# Redesigning an antibody Fv against a polyketide cyclase/dehydrase

The target was a polyketide cyclase/dehydrase, or one domain of it: MEQATSQIPASPDAIRHALLDALSLPEWNEAFLSIDGPARPTVGTPYALRVRPGFTGTLVYTVIEPDRVEMEWDVPGFHETGSWTLGPTGRVTHAFAQTGPLATVLRPAYRGIAAVRLDRLANRLAQLTRAA

Starting Fv, numbered sequentially along each chain: VH: QVQLVQSGAEVKKPGASVKVSCKASGYLYPDDFINWVRQATGQGLEWMGWMLFALGLTGYAQKFQGRVTMTRNTSISTAYMELSSLRSEDTAVYYCARAFWLFFIPAAGGLDVWGQGTTVTVSS VL: QSVLTQPPSVSAAPGQKVTISCSGSSSKTGGKDVYWYQQLPGTAPKLLIYSNNKRPSGIPDRFSGSKSGTSATLGITGLQTGDEADYYCGTEDDSPSDALVFGGGTKLTVL

Predicted structure:
């Protein structure tokens, strides 16, 4: 299991909104090439996912709460469960775990990726704030 | 240093199949992806597909779906590409190439080690 | 399918600078990492630039890469006659089946 915590200079509502913008996840998640499905996520609705270097898979939101978003995604031989916990001042904890034979092969490359994902989320939010 | 050494030139008739081998002279890491790229005479590069060497997982270019099969024998560090139902348009040099760190992570990518190429001629 | 567009040819004299462009057919293609390959006559391609602007060990710093918007650029300064080759850009594709797409290639002539 990997985990990291970061202070993101954005409101908890803005952070949560970026996490729930499923169709824009490829803009900042390192693994995702594309995602297709409903603009507004609901728990259990499958999204069609394309993952580097060309795997086809599925993403599902499993928890959608004011201070917590969880999602799972998989490709052949690989399943990730992940959570994002939002503090009141923009403190965010991201944790994930991966299972399957492909995950075993990729584990060294995923070391430290929770922190990278947090940094990319912060950069995405900075872009959205500037454009707004 | 890893080198990729490919099997020799092949001459085939239309409708036949060809199987090209790609042997690593060193060792391949479990997370290496072997890609196949072809090039017709005087033409550009055309990606055919990838194979994750450790698990044999593959992804084929849409153009070659149903005609291409990529396999490996891990005990001899060798990858194979088989192309069936050959046509004259399949006459090309076929390359294997390693993608080191072509994971879900953007830190690596690109084809950093290439085989010498295998000429396949399809003639009627 | 995404298409990467390169000029078919460029030329310059020894010692000069050239640039070779590579542009995607969509904003998603332009948002992906770009790789550059050099193919000397009669040889296999060679990785020249990875991740938009990084050089593998052994590639001289007169080769550079950059990306702006949906366009990527390979720069070559101090041209030498040994640089005469075909140059290809490549990137991840956002199509359902293809992971990698190459540009059509640019022939560099050093005059």
């Amino acid at each position: 299991m990997e985990q990291a915590t970061s202070q993101i200079p954005a409101s908890p509502d803005a952070i949560r909104h970026a996490l729930l913008d499923a169709l824009s996840l490829p803009e900042w998640n390192e693994a995702f090439l594309s995602i297709d499905g409903p603009a507004r996520p609901t728990v259990g609705t499958p999204y069609a996912l394309r993952v580097r270097p060309g795997f086809t898979g599925t993403l599902v939101y499993t928890v959608i709460e004011p201070d917590r978003v969880e999602m799972e995604w998989d490709v052949p031989g690989f399943h990730e469960t992940g959570s994002w916990t939002l503090g009141p001042t923009g403190r965010v904890t991201h944790a994930f775990a991966q299972t399957g034979p492909l995950a075993t092969v990729l584990r060294p490359a995923y070391r430290g990726i929770a922190a990278v994902r947090l940094d990319r989320l912060a950069n995405r939010l900075a872009q959205l704030t500037r454009a707004a | 240093q890893v080198q990729l050494v490919q099997s020799g030139a092949e001459v085939k008739k239309p409708g036949a199949s060809v199987k090209v081998s790609c042997k690593a002279s060193g060792y391949l890491y479990p997370d290496d992806f072997i890609n196949w790229v072809r090039q017709a005479t005087g033409q550009g590069l055309e990606w055919m597909g990838w194979m994750l060497f450790a698990l044999g997982l593959t992804g084929y270019a849409q153009k070659f779906q149903g005609r291409v099969t990529m396999t490996r024998n891990t005990s001899i560090s060798t990858a194979y590409m088989e192309l069936s139902s050959l046509r004259s348009e399949d006459t090309a040099v076929y390359y294997c190439a390693r993608a080191f760190w072509l994971f879900f992570i953007p830190a690596a990518g690109g084809l950093d080690v290439w085989g010498q190429g295998t000429t396949v001629t399809v003639s009627s | 399918q995404s298409v990467l567009t390169q000029p078919p040819s460029v030329s310059a004299a020894p010692g000069q600078k050239v640039t070779i462009s590579c542009s995607g057919s969509s904003s998603k293609t332009g948002g992906k990492d770009v790789y550059w390959y050099q193919q000397l006559p009669g040889t296999a391609p060679k990785l020249l630039i990875y991740s938009n602007n990084k050089r593998p060990s052994g590639i001289p710093d007169r080769f550079s890469g950059s990306k702006s918007g949906t366009s990527a650029t390979l720069g070559i300064t101090g041209l030498q006659t040994g640089d005469e080759a075909d140059y290809y850009c490549g990137t991840e594709d956002d199509s359902p089946s293809d992971a990698l797409v190459f540009g059509g290639g640019t022939k560099l002539t050093v005059l």

All structures and outcomes here come from computed predictions, not from measurements.

## Step 1: H:L55R + H:L57F + L:D93E

In CDR-H2 of the heavy chain (H:), H:L55 lay against target residues P101, L102 and V105, and H:L57 against F55; target residues carry no prefix. In the light chain (L:), L:D93 of CDR-L3 grazed L33 and R50.

There was reason to expect weaker binding from these swaps, so the starting design remained the baseline. The variant could not be placed reliably. Arginine may have suited the hydrophobic helix poorly, but it was not tested alone.

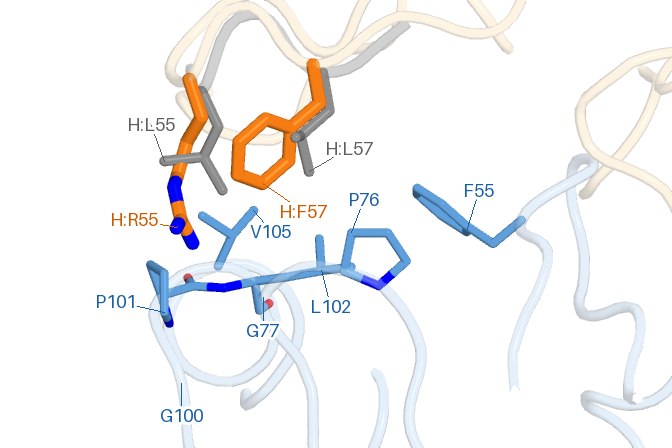
H:L55R + H:L57F overlaid on the earlier pose near F55, P101, L102 and V105, with old side chains gray, new ones orange and target residues blue. In every panel, a dashed line is a polar contact in that particular model; some don't hold up in repeat predictions, and the text doesn't count them.

## Step 2: H:G109R

H:G109, in CDR-H3, had no consistent target contact. The predicted change in binding was a decrease, and the swap was dropped. No dependable pose emerged; perhaps this version of the loop could not accommodate a long, charged side chain.

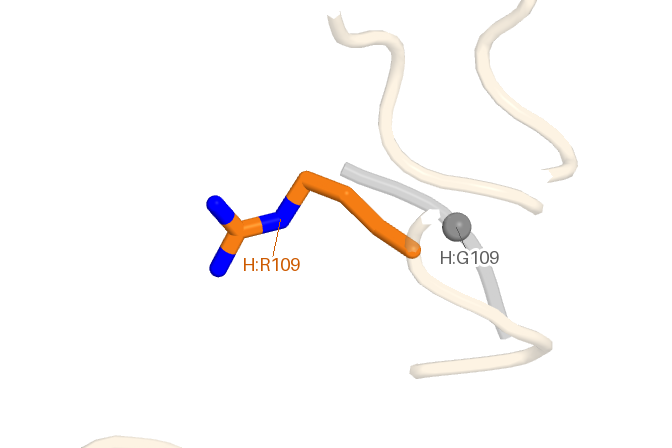
H:G109R, with no target residue close enough to draw.

## Step 3: H:W50S

H:W50, in CDR-H2, rested on P53 and F55. The serine variant was predicted to be affinity-lowering and was discarded. Its placement was uncertain, but serine probably could not replace the broad ring that tryptophan offered to proline and phenylalanine.

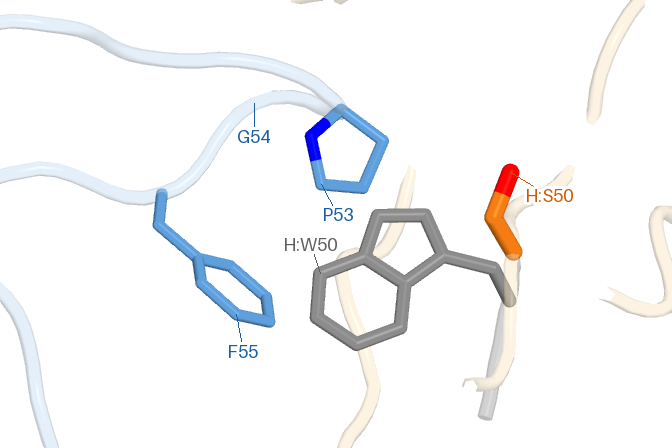
H:W50S beside P53, G54 and F55.

## Step 4: H:L52I + H:F104S + H:I105L

H:L52 of CDR-H2 brushed L102 and V105. In CDR-H3, H:F104 lightly touched E30 and Y110, while H:I105 grazed E30, A109 and I113.

Modelled affinity decreased relative to the baseline, which was kept. With no reliable pose and only marginal contacts beforehand, the cause was unclear.

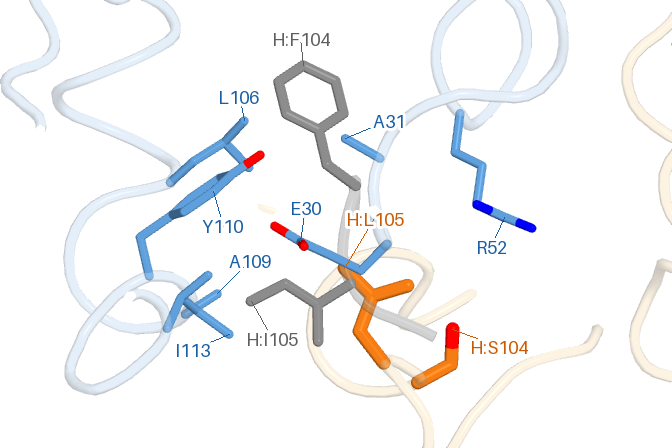
H:F104S + H:I105L overlaid on the earlier pose near E30, A109, Y110 and I113.

## Step 5: L:D98S

The backbone of L:D98, in CDR-L3, hydrogen-bonded to R50. Introducing serine kept predicted affinity about the same, and the swap was not adopted.

L:S98 only grazed R50, L:P96 lost its backbone bond to R50, and L:E92 left L33. These contacts apparently contributed little.

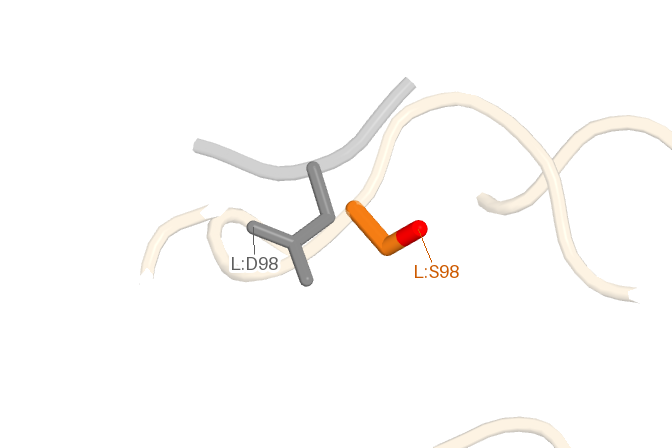
L:D98S, with no target residue close enough to draw.

## Step 6: H:W101Y + H:F103I + H:F104K

In CDR-H3, H:W101 and H:F103 both leaned on A109, while H:F104 skimmed E30 and Y110. There was reason to expect stronger binding from these swaps, and the variant became the baseline.

H:Y101 met R52, H:I103 nestled against E30, A109, Y110 and I113, and H:K104 lay on I113. H:A54 also gained contact with V105. Less aromatic bulk may have let the loop fit the helix more closely, although no single swap could be credited.

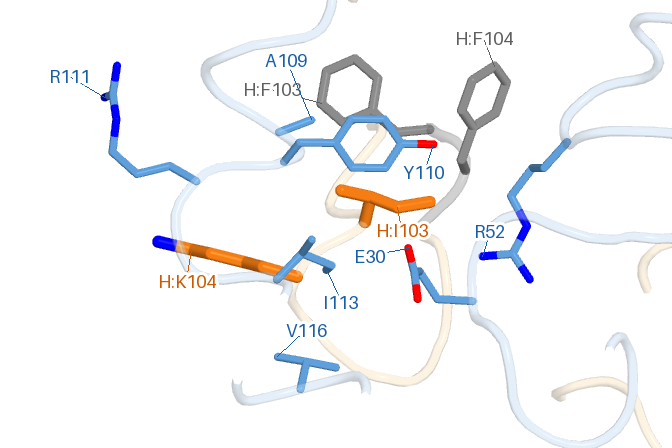
H:F103I + H:F104K near E30, A109, Y110 and I113, with the old binder overlaid on the new pose.

## Step 7: H:Y101W + H:I103R + H:K104I

H:Y101 touched R52, H:I103 the patch around Y110, and H:K104 the nearby I113. The variant was predicted to be roughly affinity-preserving, and the baseline stood.

H:W101 had no consistent contact, H:R103 merely brushed A109, and H:I104 retained I113. The contacts did not explain why losing this packing cost so little.

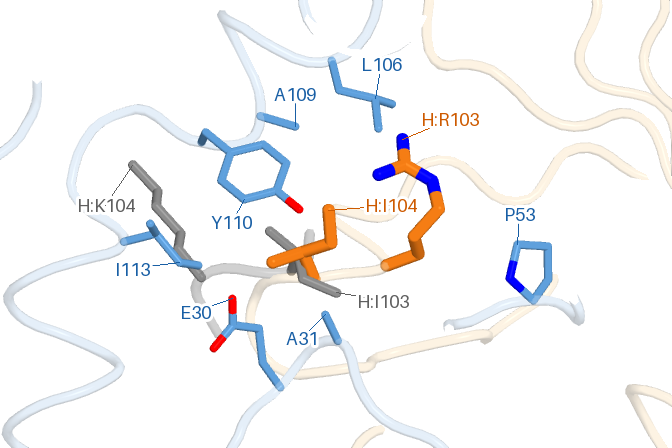
H:I103R + H:K104I near E30, A109, Y110 and I113, with the old binder overlaid on the new pose.

## Step 8: H:L102G

H:L102, in CDR-H3, made no lasting target contact. Computed affinity increased over the baseline, and the swap was carried forward.

Glycine made no lasting contact either, but H:D31 gained packing against L106, and H:I105 against R52 and Y110. The benefit was probably indirect: glycine removes bulk and permits more backbone conformations, which can help other residues settle.

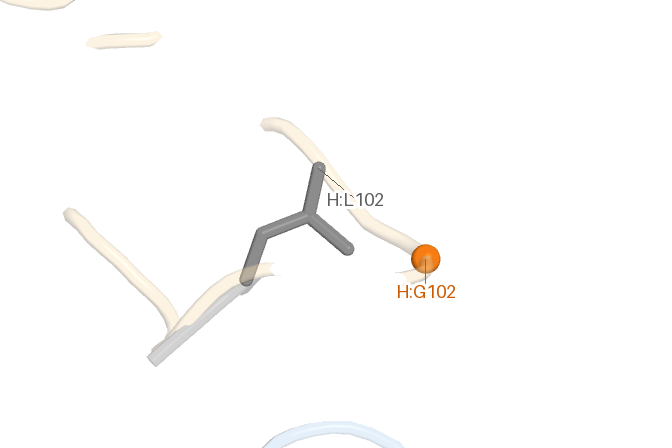
H:L102G, with the old binder overlaid on the new pose and no target residue close enough to draw.

## Step 9: H:D31N + H:G109R + L:D33Y

H:D31 of CDR-H1 lay against V105 and L106, H:G109 had no regular partner, and L:D33 of CDR-L1 grazed R52. Introducing these swaps raised predicted affinity, giving a new baseline.

The pose shifted. H:N31 touched L106, H:R109 met P53, and L:Y33 packed against and hydrogen-bonded to E30. H:Y101 gained packing with R52 and P53 and a hydrogen bond to the R52 backbone, while H:F33 left L106 and H:I105 left R52 and Y110. Removing a charge beside hydrophobic residues may have helped. H:G109R had been unfavorable alone in step 2, so either its surroundings now suited it or its companions outweighed it.

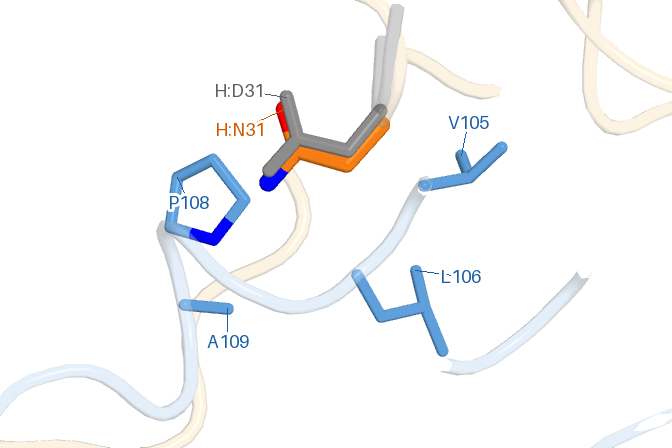
H:D31N beside V105, L106, P108 and A109.

## Step 10: H:N31S

H:N31 rested on L106. There was reason to expect weaker binding with serine, so asparagine stayed.

H:S31 only skimmed V105 and L106. H:Y101 lost R52 and H:I103 lost A31, despite new contacts by H:I105 and H:P106. Serine was perhaps too short to brace this side of the interface.

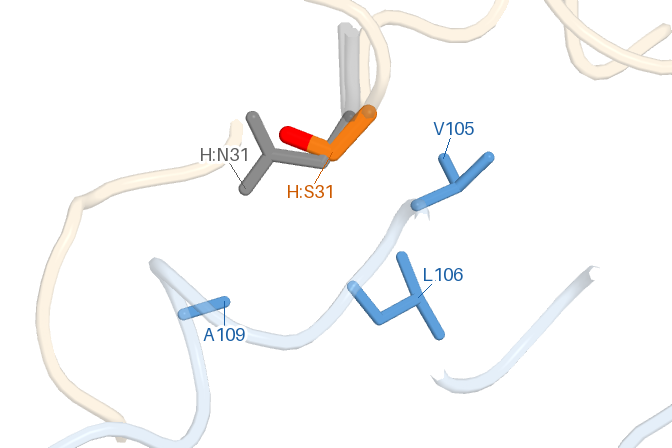
H:N31S beside V105, L106 and A109.

## Step 11: H:Y101W + H:R109P + L:Y33D

H:Y101 bonded to the R52 backbone and touched R52, P53, L106 and A109. H:R109 lay on P53, and L:Y33 bonded to E30. The predicted change in binding was a decrease, and the baseline was retained.

H:W101 only grazed A109, the other new residues had no stable contacts, and H:K104 lost its bonds to P108 and R120. Losing both tyrosine hydroxyls plausibly contributed, as might placing aspartate near acidic E30.

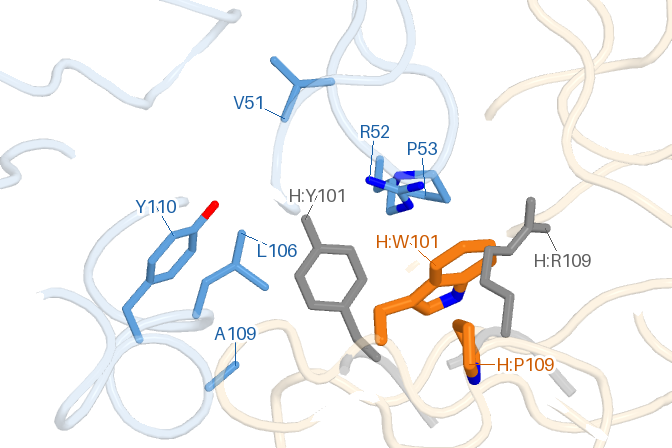
H:Y101W + H:R109P near R52, P53, L106 and A109.

## Step 12: H:F33M + H:W50E + H:A107E

H:F33 of CDR-H1 and H:W50 both covered P53 and F55, with H:W50 also touching G54. H:A107 of CDR-H3 met R52. The variant was predicted to be strongly affinity-lowering and was discarded.

In a different pose, H:M33 and H:E50 retained only P53, and H:E107 lay against V116. Losing the aromatic cover over F55 was a likely cause, consistent with step 3, though the added charges may also have mattered.

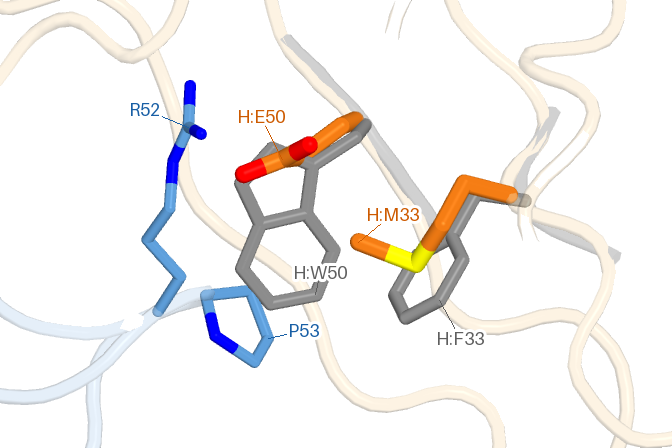
H:F33M + H:W50E near R52 and P53, with the old binder overlaid on the new pose.

## Step 13: H:L111G

H:L111, near the base of CDR-H3, had no consistent target contact. Modelled affinity fell below that of the baseline, so leucine was kept.

Glycine likewise had no partner, but H:K104 lost its packing against I113 and its bonds to the P108 and R111 backbones. The leucine may have supported the loop from within.

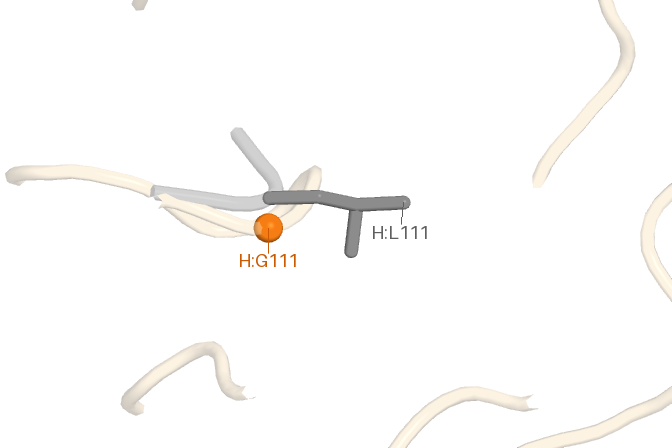
H:L111G, with no target residue close enough to draw.

## Step 14: H:K104F

H:K104 hydrogen-bonded to the P108 and R111 backbones, lay along A109 and I113, and bonded through its own backbone to R120. Introducing phenylalanine lowered predicted affinity, and lysine stayed.

The pose shifted. H:F104 lodged among A31, V51, W73, V75, F78, L106 and Y110, forming backbone bonds with A31 and R52. However, H:W50 left F55, and H:L52 and H:A54 left V105. Burying one side chain apparently did not repay the loss of the lysine's bonds and the CDR-H2 packing.

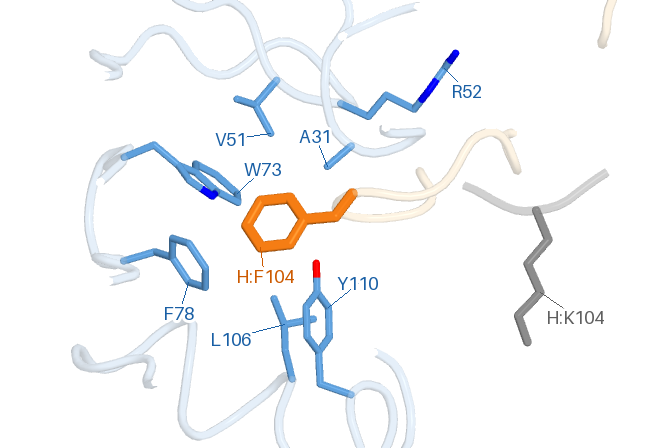
H:K104F among A31, V51, W73, F78 and Y110, with the old binder overlaid on the new pose.

## Step 15: H:F100G + H:I105N + L:A99P

In CDR-H3, H:F100 had no lasting contact and H:I105 grazed R120; L:A99 of CDR-L3 brushed P53. There was reason to expect stronger binding, and all three swaps entered the baseline.

L:P99 packed against P53, while H:G100 and H:N105 had no regular partners. H:Y101 gained Y110, and H:R109 formed a salt bridge with E30. A better-seated CDR-H3, the proline's packing, or both could have been responsible.

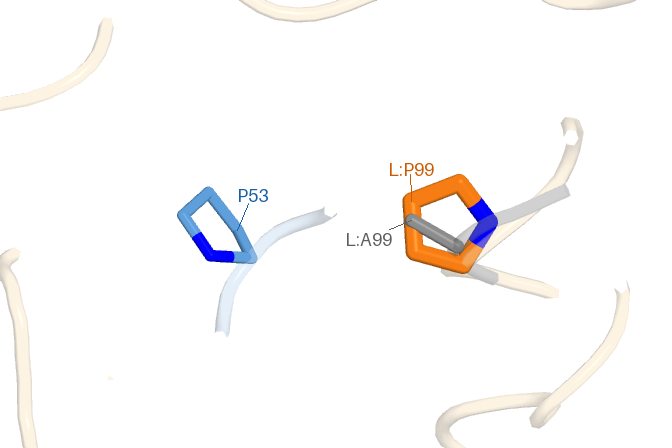
L:A99P beside P53.

## Step 16: H:W50Q + H:L57I + H:Y101I

H:W50 covered P53 and F55, and H:L57 touched F55. H:Y101 bonded to the R52 backbone and bridged R52 and P53 to L106, A109 and Y110. The predicted change in binding was a large decrease, and the baseline stood.

H:Q50 kept only P53, and H:I57 just brushed F55 and L102. H:I101 lost the hydrogen bond along with A109 and Y110, and H:N31 left V105 and L106. The smaller replacements for the aromatic rings probably could not span these surfaces.

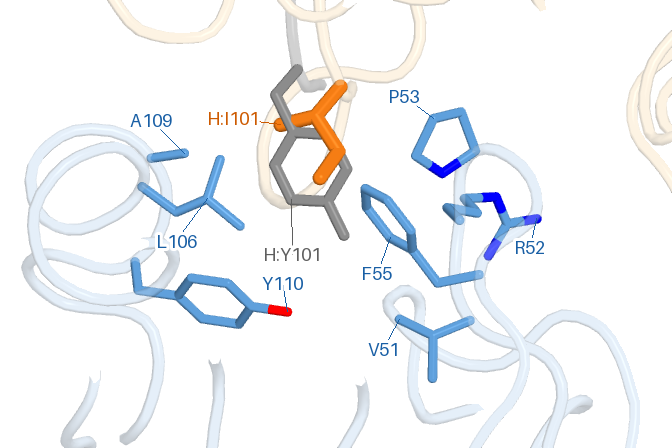
H:Y101I near R52, P53, L106, A109 and Y110.

## Step 17: H:L52R + H:I103F + H:R109I

H:L52 rested on V105. H:I103 touched A31, A109, Y110 and I113, with its backbone bonded to R120. H:R109 paired with E30 while lying against the like-charged R52. The variant was predicted to be strongly affinity-lowering and was dropped.

No trustworthy pose emerged. A charge beside V105, crowding by H:F103 and loss of the salt bridge were all possible causes.

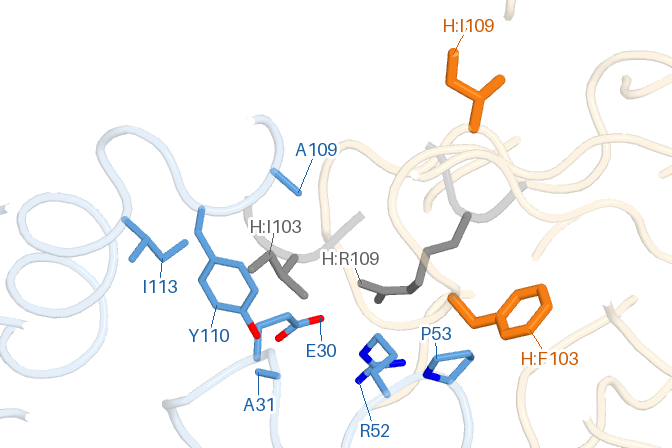
H:I103F + H:R109I overlaid on the earlier pose near E30, R52, A109, Y110 and I113.

## What this target wanted from a binder

The best design came from step 15 and combined the swaps of steps 6, 8, 9 and 15. It was predicted to bind far better than the start, with moderate confidence in the modelled interface.

Final sequence: VH: QVQLVQSGAEVKKPGASVKVSCKASGYLYPNDFINWVRQATGQGLEWMGWMLFALGLTGYAQKFQGRVTMTRNTSISTAYMELSSLRSEDTAVYYCARAGYGIKNPAARGLDVWGQGTTVTVSS VL: QSVLTQPPSVSAAPGQKVTISCSGSSSKTGGKYVYWYQQLPGTAPKLLIYSNNKRPSGIPDRFSGSKSGTSATLGITGLQTGDEADYYCGTEDDSPSDPLVFGGGTKLTVL

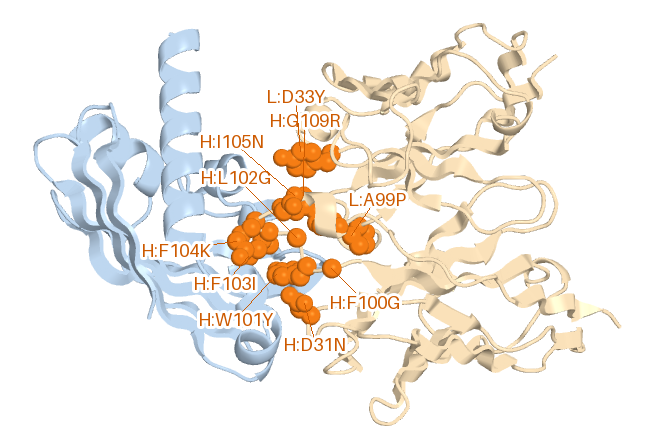
The final complex, with the target pale blue, the binder pale orange and side chains that differ from the start as orange spheres.

The predictions favored aromatic and hydrophobic cover for P53 and F55, supplied by H:W50 with H:F33, H:L57 and L:P99. Along L102, V105 and L106, they favored nonpolar H:L52, H:A54 and H:L55, together with neutral H:N31.

In CDR-H3, they favored a hydrogen-bonding ring at H:Y101, a branched aliphatic side chain at H:I103, and a long hydrogen-bond donor at H:K104 reaching the target backbone. Of these, only the lysine was tested alone. H:R109 and L:E92 supplied complementary charges for E30 and R52, respectively. Loop shape seemed to matter too, since glycine helped at H:102 but hurt at H:111.

The predictions argued against small or polar replacements for H:W50, serine at H:31 and phenylalanine at H:104. Less directly, because the swaps came in groups, they also argued against arginine on the hydrophobic face of CDR-H2.